Designing a minibinder against a Rieske domain

Target, a Rieske domain-containing protein from Gammaproteobacteria: MAFHGLIRLDQLYDGYRGVFRIGREEILLLQQEGRVYLLDNRCPHQGFPLDRGTLRGERLICPRHGFAFHIERGDCFQASSCSLRIWSVAYQGSVIGVEF

Starting binder, 80 residues: NSLKALRKALREWKKLKRMIRRYAKRSEEIANSKAIAVLIRRTDAAMKRAKKGGARPLRTFVNYIELYRDYVLSLARKLQ

Co-folded model of the target and the binder:
Amino acid sequence: MAFHGLIRLDQLYDGYRGVFRIGREEILLLQQEGRVYLLDNRCPHQGFPLDRGTLRGERLICPRHGFAFHIERGDCFQASSCSLRIWSVAYQGSVIGVEF
Amino acid sequence: NSLKALRKALREWKKLKRMIRRYAKRSEEIANSKAIAVLIRRTDAAMKRAKKGGARPLRTFVNYIELYRDYVLSLARKLQ
């Protein structure tokens, strides 16, 4: 496993939304109500970028066809065959990242 | 209940701030860290809102404590 840094802790704030490319992964970082979430940024339906979507509570809604995903679990509210990968947060110094 | 949860969160935040101060005595990087200053300011703001009541402000306060505890613990490992 290798650490991949995304952003410094002091750059985050509630409402933050950022997209990071690490190799073949495109990772969406959200901060809401003090909690950080790391998700796939590509909707599994047709690959539409989810950072353009609407966040309503714990639901991230893809604007293309309205598929909604739980930001903590990754499961799709409309279809059990659709889900987003969820990454665990890792730290190195003041930098938030992922390990994979 | 929510009052019990608030008291627990207040104790944990006090404990975490005490830990940060102890590390700041051992590390100029921590003592001068903008990231640490920001996390204290944001968590104190969330604490003030949580003291006014409500489930959402309390959850936010707890989430900030959890986020910054994980960060502070990662720093503690590097000081050993």

The site comprised the target's helical L9 and D10, the L12–D14 loop, the Q31–V36 stretch of strand and loop, and the strand and loop at Y91–S94. The binder approached it with helices 3 and 4. All structures and binding effects here, however plausible, were computed predictions and not measurements. Each candidate carried mutations in the binder and was compared with the reference, the best design up to that point.

1. Y64R and K78Q changed helix 4, where Y64 had hydrogen-bonded to target D14 and lain against G34, and K78 had grazed target Q92 and G93. The pair yielded a binder predicted to grip far less firmly than the reference. R64 formed a salt bridge with D14 and still met G34, while Q78 remained peripheral. The cost of stripping water from a charged group may have outweighed the new bridge.

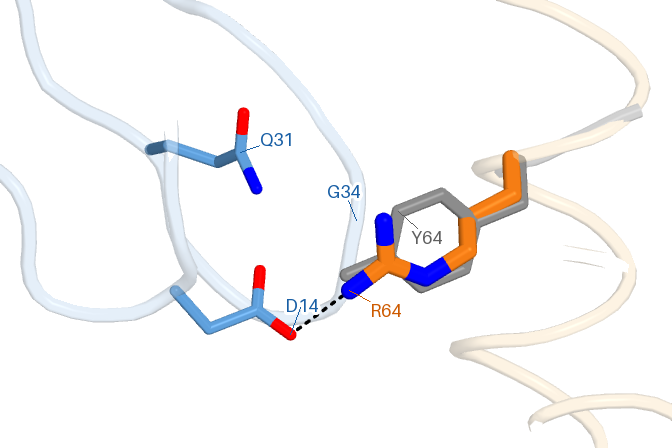
Y64R near target D14, Q31 and G34, with the old side chain gray, the new one orange and target residues blue. Dashes in these pictures mark polar contacts in a single prediction; the text goes by what most predictions agree on, which may be fewer bonds.

2. S33N altered a binder loop residue with no lasting target contact, and L75E a helix 4 leucine that had brushed target G93. After these mutations, the binder was expected to bind much more loosely. N33 stayed clear of the target, while E75 packed on G93 and hydrogen-bonded to the S94 backbone. These added contacts did not explain the loss.

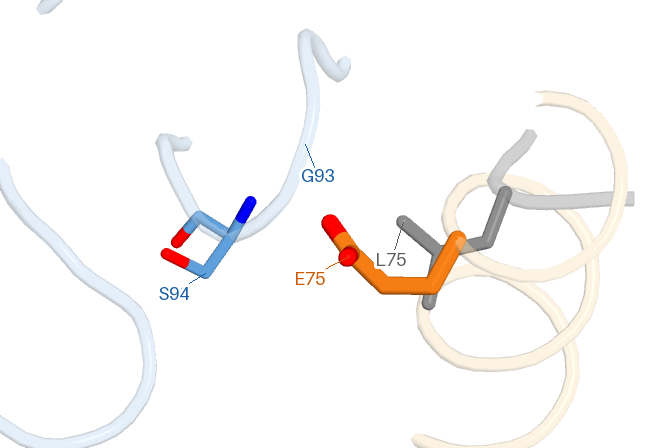
L75E beside target G93 and S94.

3. R42F replaced a helix 3 arginine that had hydrogen-bonded to the target's L12 backbone and packed on Y13. R56K replaced a helix 4 arginine that had packed and formed a salt bridge with target E33. The predicted comparison came out about even, and the reference was retained. F42 only skimmed L12 and Y13, but K56 kept both interactions with E33, suggesting that lysine could supply the same charge and reach.

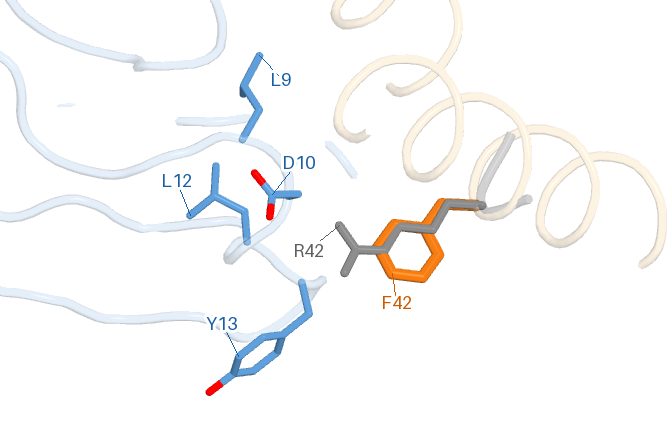
R42F with target L9, D10, L12 and Y13.

4. R42T changed the same arginine beside target L12 and Y13, and S74A a helix 4 serine that had rested on target Y91. Against the reference, the pair was predicted to leave a poorer binder. Neither T42 nor A74 held a steady contact. Threonine was probably too short to reach the loop, and alanine lacked serine's hydroxyl, though the two effects could not be separated.

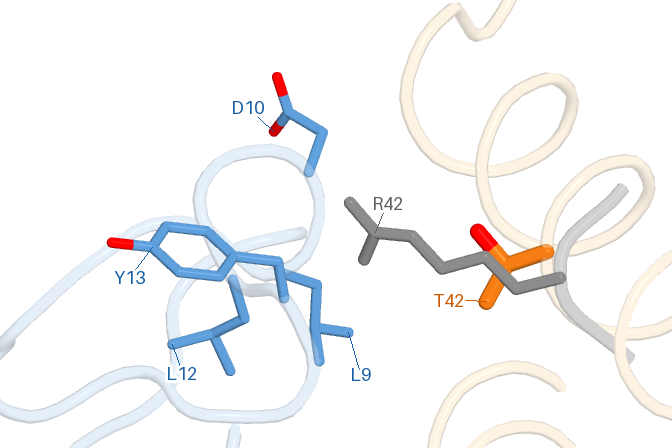
R42T facing target L9, D10, L12 and Y13.

5. N63L replaced a helix 4 asparagine that had hydrogen-bonded to the target's E33 backbone and packed on G34 and R35. L75M changed the leucine at the edge of target G93. Carrying both, the binder was greatly impaired in modelled binding, and it could not be placed reliably on the target. Leucine resembles asparagine in size but has no side-chain hydrogen-bond donor, one plausible cause.

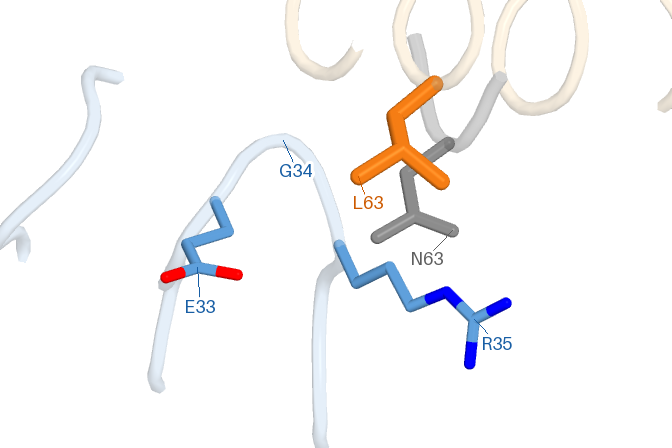
N63L near target E33, G34 and R35.

6. R56L removed a charge paired with target E33, and Y71F removed the hydroxyl from a helix 4 ring that had packed on target L9, Y91, G93 and S94. They yielded a binder with a far weaker predicted grip and no dependable bound arrangement. Both substitutions made polar groups nonpolar, so either the lost salt bridge or the lost polarity at position 71 could have mattered.

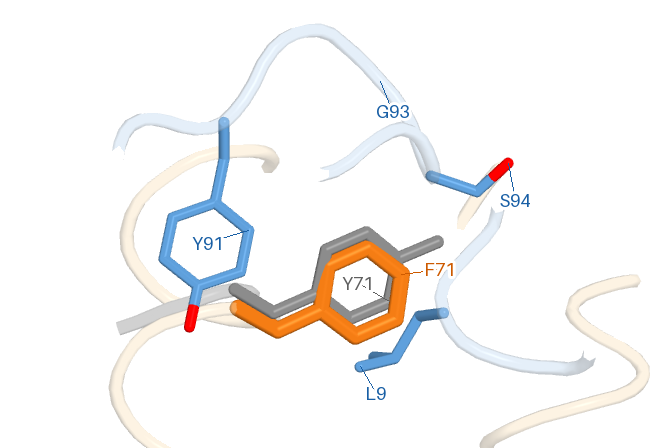
Y71F among target L9, Y91, G93 and S94.

7. R59Y and T60Y changed helix 4 neighbors that had both engaged target E33, R59 by a salt bridge and T60 by packing. After the change, computed binding was much looser, and the binder's position was uncertain. Adjacent aromatic rings may have crowded the target loop while also removing a positive partner for its glutamate.

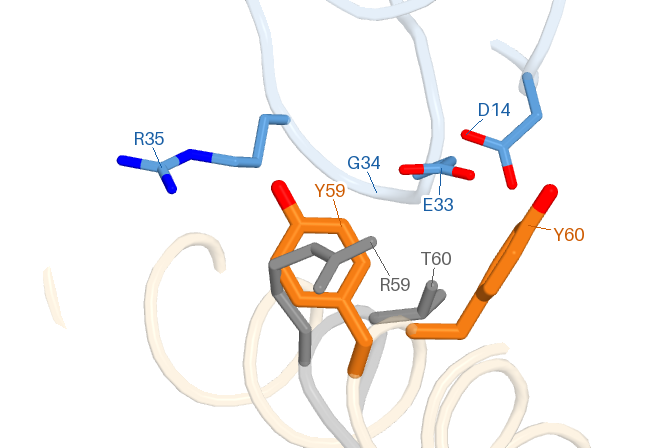
T60Y and R59Y with target D14, E33, G34 and R35.

8. Y64E replaced the tyrosine contacting target D14 and G34, and S74D the serine against target Y91. Set beside the reference, this candidate was predicted to be far worse. Packing on G34 and Y91 survived, and binder L67 and K78 gained contacts with Y91. However, the hydrogen bond to D14 disappeared, as did binder R42's bond to the target's L12 backbone. Repulsion between E64 and D14 was a likely contributor.

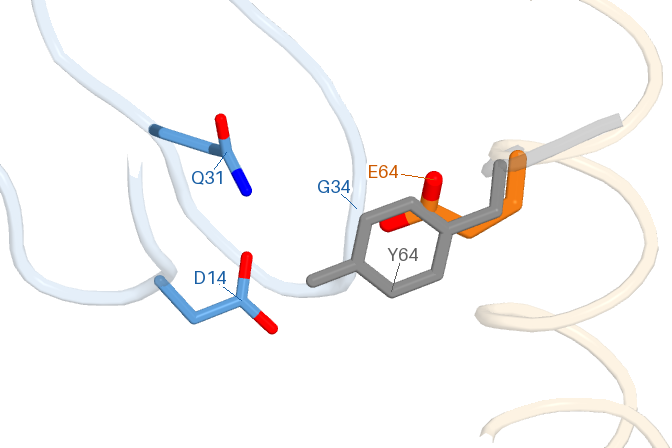
Y64E near target D14, Q31 and G34.

9. D70G removed a helix 4 aspartate that had packed on target Y91, and K78Q changed the lysine grazing target Q92 and G93. The pair was predicted to give a better binder, and it became the reference. G70 made only glancing contact with Y91, and Q78 with G93, so contacts did not explain the gain. Removing a carboxylate from beside an aromatic ring may have helped, but neither mutation was tested alone.

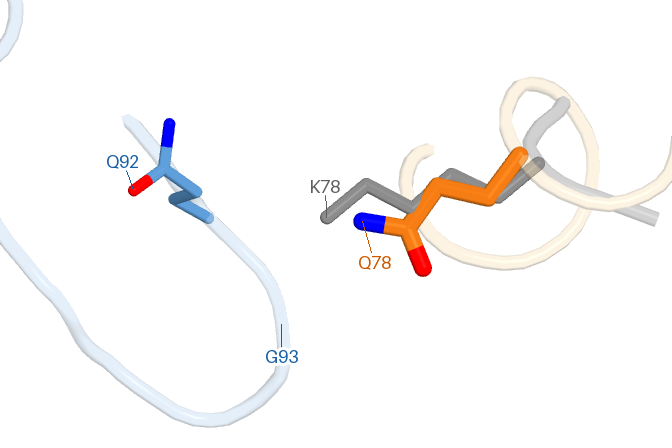
K78Q beside target Q92 and G93.

10. R42K changed the arginine bonded to the target's L12 backbone, and N63Y the asparagine bonded to its E33 backbone and lying against G34 and R35. Carrying these, the binder was severely impaired in predicted binding. K42 preserved the L12 bond. Y63 kept the packing and hydrogen-bonded to R35, but lost the E33 bond. As with N63L, the result suggested that a compact amide fitted this loop particularly well.

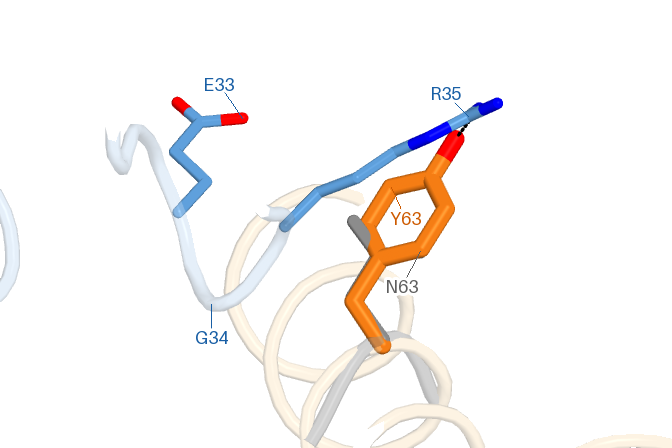
N63Y against target E33, G34 and R35.

11. I40S changed a helix 3 residue with no steady target contact, and Y71H the ring packed on target L9, Y91, G93 and S94. They yielded a binder predicted to grip more firmly, which became the reference. S40 stayed off the interface. H71 packed on L9 and S94 and hydrogen-bonded to the G93 backbone, perhaps because its smaller, polar ring suited that loop. Elsewhere, binder K34, R42 and Y64 gained packing on target D10, Y13 and D14, respectively. Binder R59 lost its salt bridge, and L67 lost packing on target V36 and a backbone hydrogen bond to Y91.

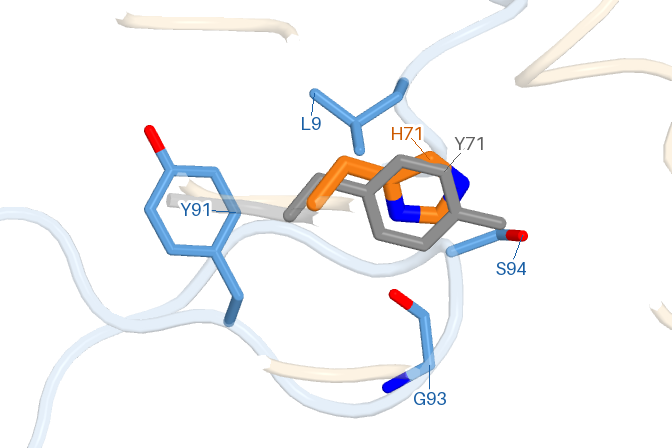
Y71H among target L9, Y91, G93 and S94.

12. Y64M replaced a tyrosine that by then hydrogen-bonded to target D14 and Q31 and packed on D14 and G34. L67Y enlarged a helix 4 leucine lying against target L9 and Y91. After both mutations, the binder was expected to bind far more loosely, and no trustworthy complex emerged. Tyrosine may have overfilled the hydrophobic patch at position 67, although M64 could also have been responsible.

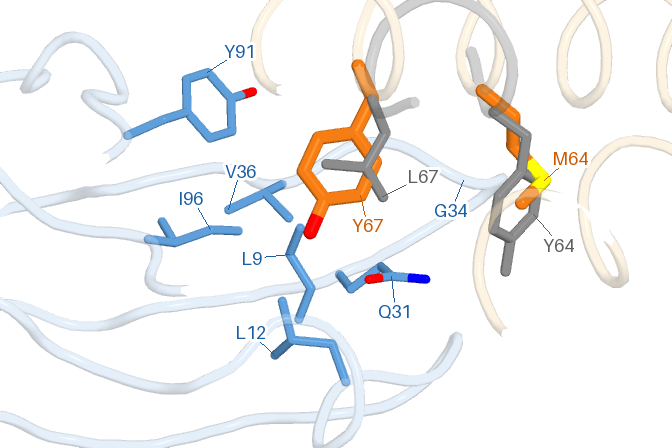
L67Y and Y64M with target L9, Q31, G34, V36 and Y91.

13. N63S shortened the asparagine at target E33, G34 and R35, while E66R reversed the charge of a helix 4 residue that had just brushed target Y91. The computed comparison went heavily against this candidate, whose placement on the target was unreliable. Serine may have been too short to preserve the bond to the E33 backbone, though the charge reversal remained another possible cause.

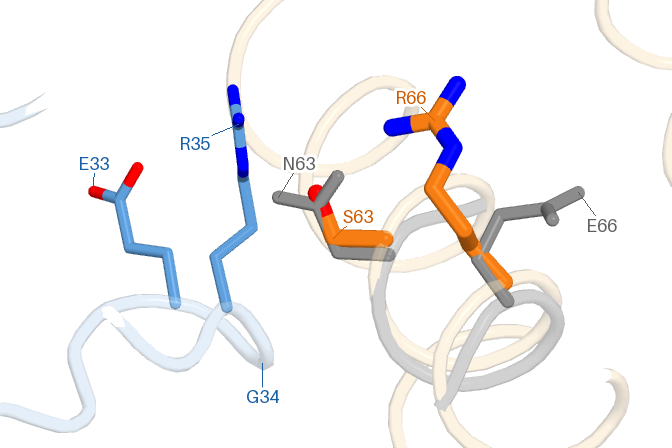
N63S and E66R with target E33, G34 and R35.

14. R56L again removed a salt bridge to target E33. S74I replaced a serine that now packed on target Y91 and hydrogen-bonded to the Y91 and G93 backbones. Against the reference, the pair was predicted to leave a much poorer binder. L56 still packed on E33, and I74 on Y91 and Q92, but the polar interactions at both positions were gone. Nonpolar contact apparently could not replace them.

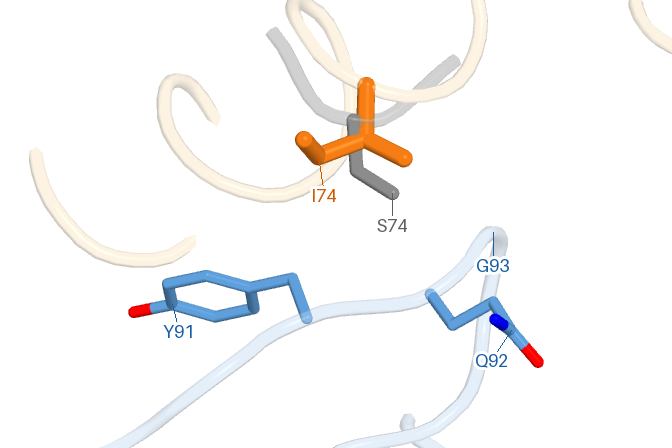
S74I beside target Y91, Q92 and G93.

15. Y64L replaced the tyrosine contacting target D14, Q31 and G34, and E66D shortened the glutamate near target Y91. Carrying these, the binder was improved in predicted binding and became the reference. L64 packed only on G34, and D66 stayed marginal. Binder R42 took over the tyrosine's polar partners, forming a salt bridge with D14 and a hydrogen bond to Q31, so the compact leucine may have made room for it. Binder A35 also gained packing on target S94, while H71 lost that contact and S74 lost its bond to target G93.

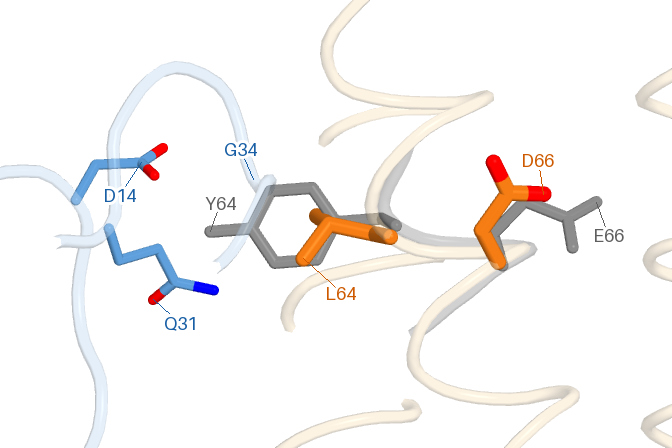
Y64L near target D14, Q31 and G34.

16. R42G removed the arginine now bonded to target L12, D14 and Q31, and L67M changed the leucine packed on target L9, V36 and Y91. They yielded a binder with a much weaker modelled grip. G42 made no lasting contact, M67 retained only L9, and binder H71 lost its packing on Y91. Gains elsewhere, including a salt bridge from binder K34 to target D10, evidently did not offset the lost polar network and thinner packing.

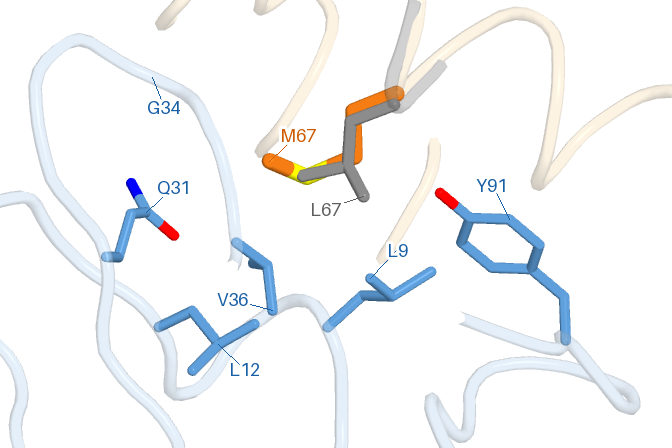
L67M among target L9, L12, V36 and Y91.

17. L64M changed the leucine against target G34, and D66F the aspartate at the fringe of target Y91. After these mutations, predicted binding was far looser. Both new residues touched much what the old ones had, and binder L39 and H71 gained packing. However, binder R42 lost target D14 and Q31, and binder A35 lost target S94. The longer methionine may have disturbed R42, although F66 could not be ruled out.

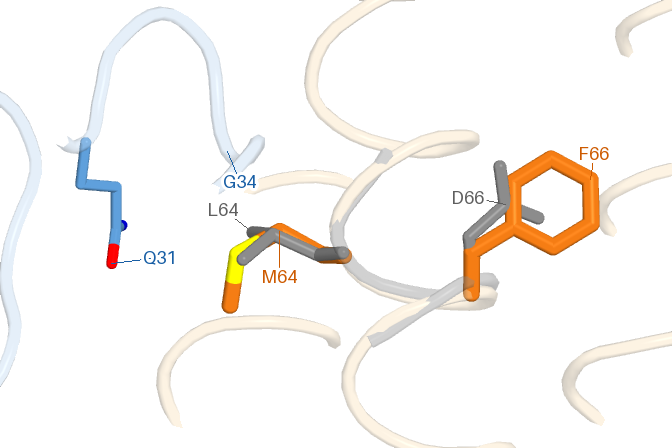
L64M and D66F with target Q31 and G34.

18. A35K lengthened a helix 3 alanine packed on target S94. H71N replaced the histidine that lay against target L9 and Y91 and bonded to the G93 backbone. Relative to the reference, the candidate was computed to be far worse, with no well-defined binding mode. Lysine may have been too large for its space, and asparagine offered polarity without a ring for packing.

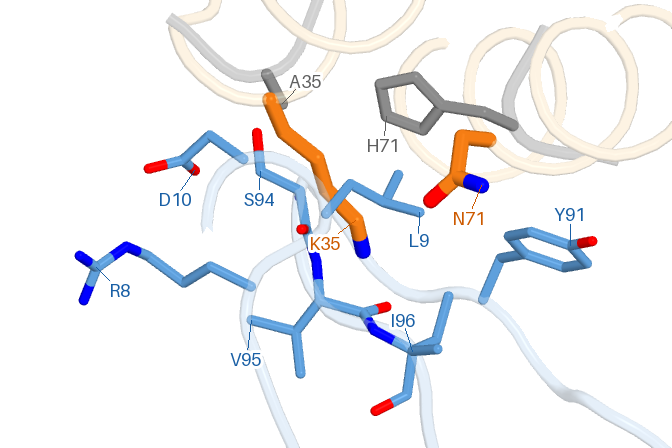
H71N and A35K, laid onto the earlier design's pose, with target R8, L9, D10, Y91 and S94.

19. G70W put a large ring where glycine had skimmed target Y91, and H71Q changed the histidine contacting target L9, Y91 and G93. Against the reference, the pair was predicted to leave a poorer binder. W70 packed on Y91, and Q71 kept L9 and the G93 bond while adding packing and a hydrogen bond with S94. Binder S74 shifted from Y91 to G93, and binder A35 lost target S94. Tryptophan may have displaced its neighbors from Y91, since position 71 lost that contact too.

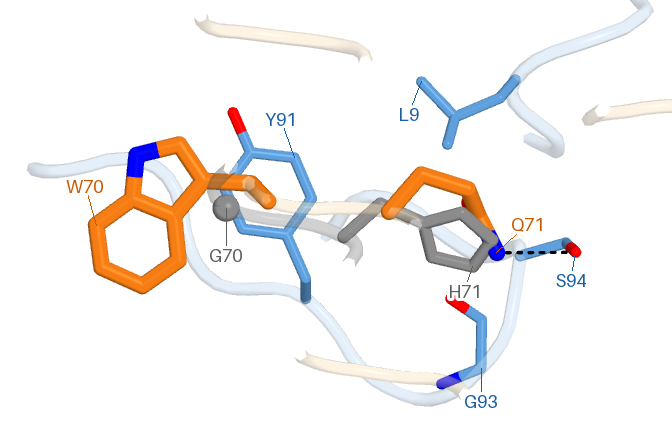
H71Q and G70W with target L9, Y91, G93 and S94.

The best design overall was candidate 15, which carried D70G, K78Q, I40S, Y71H, Y64L and E66D. It had a confidently modelled interface and was predicted to bind far better than the starting binder.

Final sequence: NSLKALRKALREWKKLKRMIRRYAKRSEEIANSKAIAVLSRRTDAAMKRAKKGGARPLRTFVNLIDLYRGHVLSLARQLQ

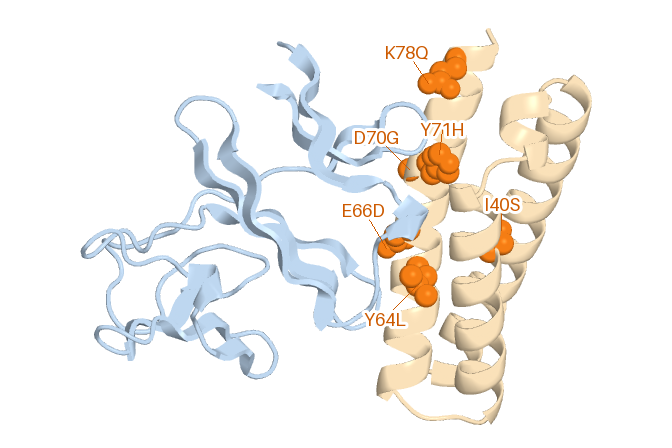
The final complex, with the target pale blue, the binder pale orange and side chains that differ from the start as orange spheres.

Because mutations came in pairs, the preferences of single positions remained inferences. Around target E33 and G34, the predictions favored a positive side chain at binder position 56, retention of R59 and T60, and asparagine at 63 to bond with the target backbone. They favored a compact, uncharged leucine at binder 64, alongside an arginine at 42 that reached target L12, D14 and Q31, although phenylalanine at 42 had been tolerated before that network formed.

Around target L9, V36 and Y91–S94, the predictions favored leucine at binder 67, histidine's small polar ring at 71 and serine at 74 for backbone hydrogen bonding. Small residues were preferred at binder 35 and 70, while binder K34 and V38 covered target D10. The changes to avoid were charge or methionine at 64, nonpolar replacements at 56, 63 and 74, and added aromatic bulk along helix 4. New contacts often accompanied weaker predicted binding, so the predictions favored side chains that fitted their own space and preserved their neighbors' interactions.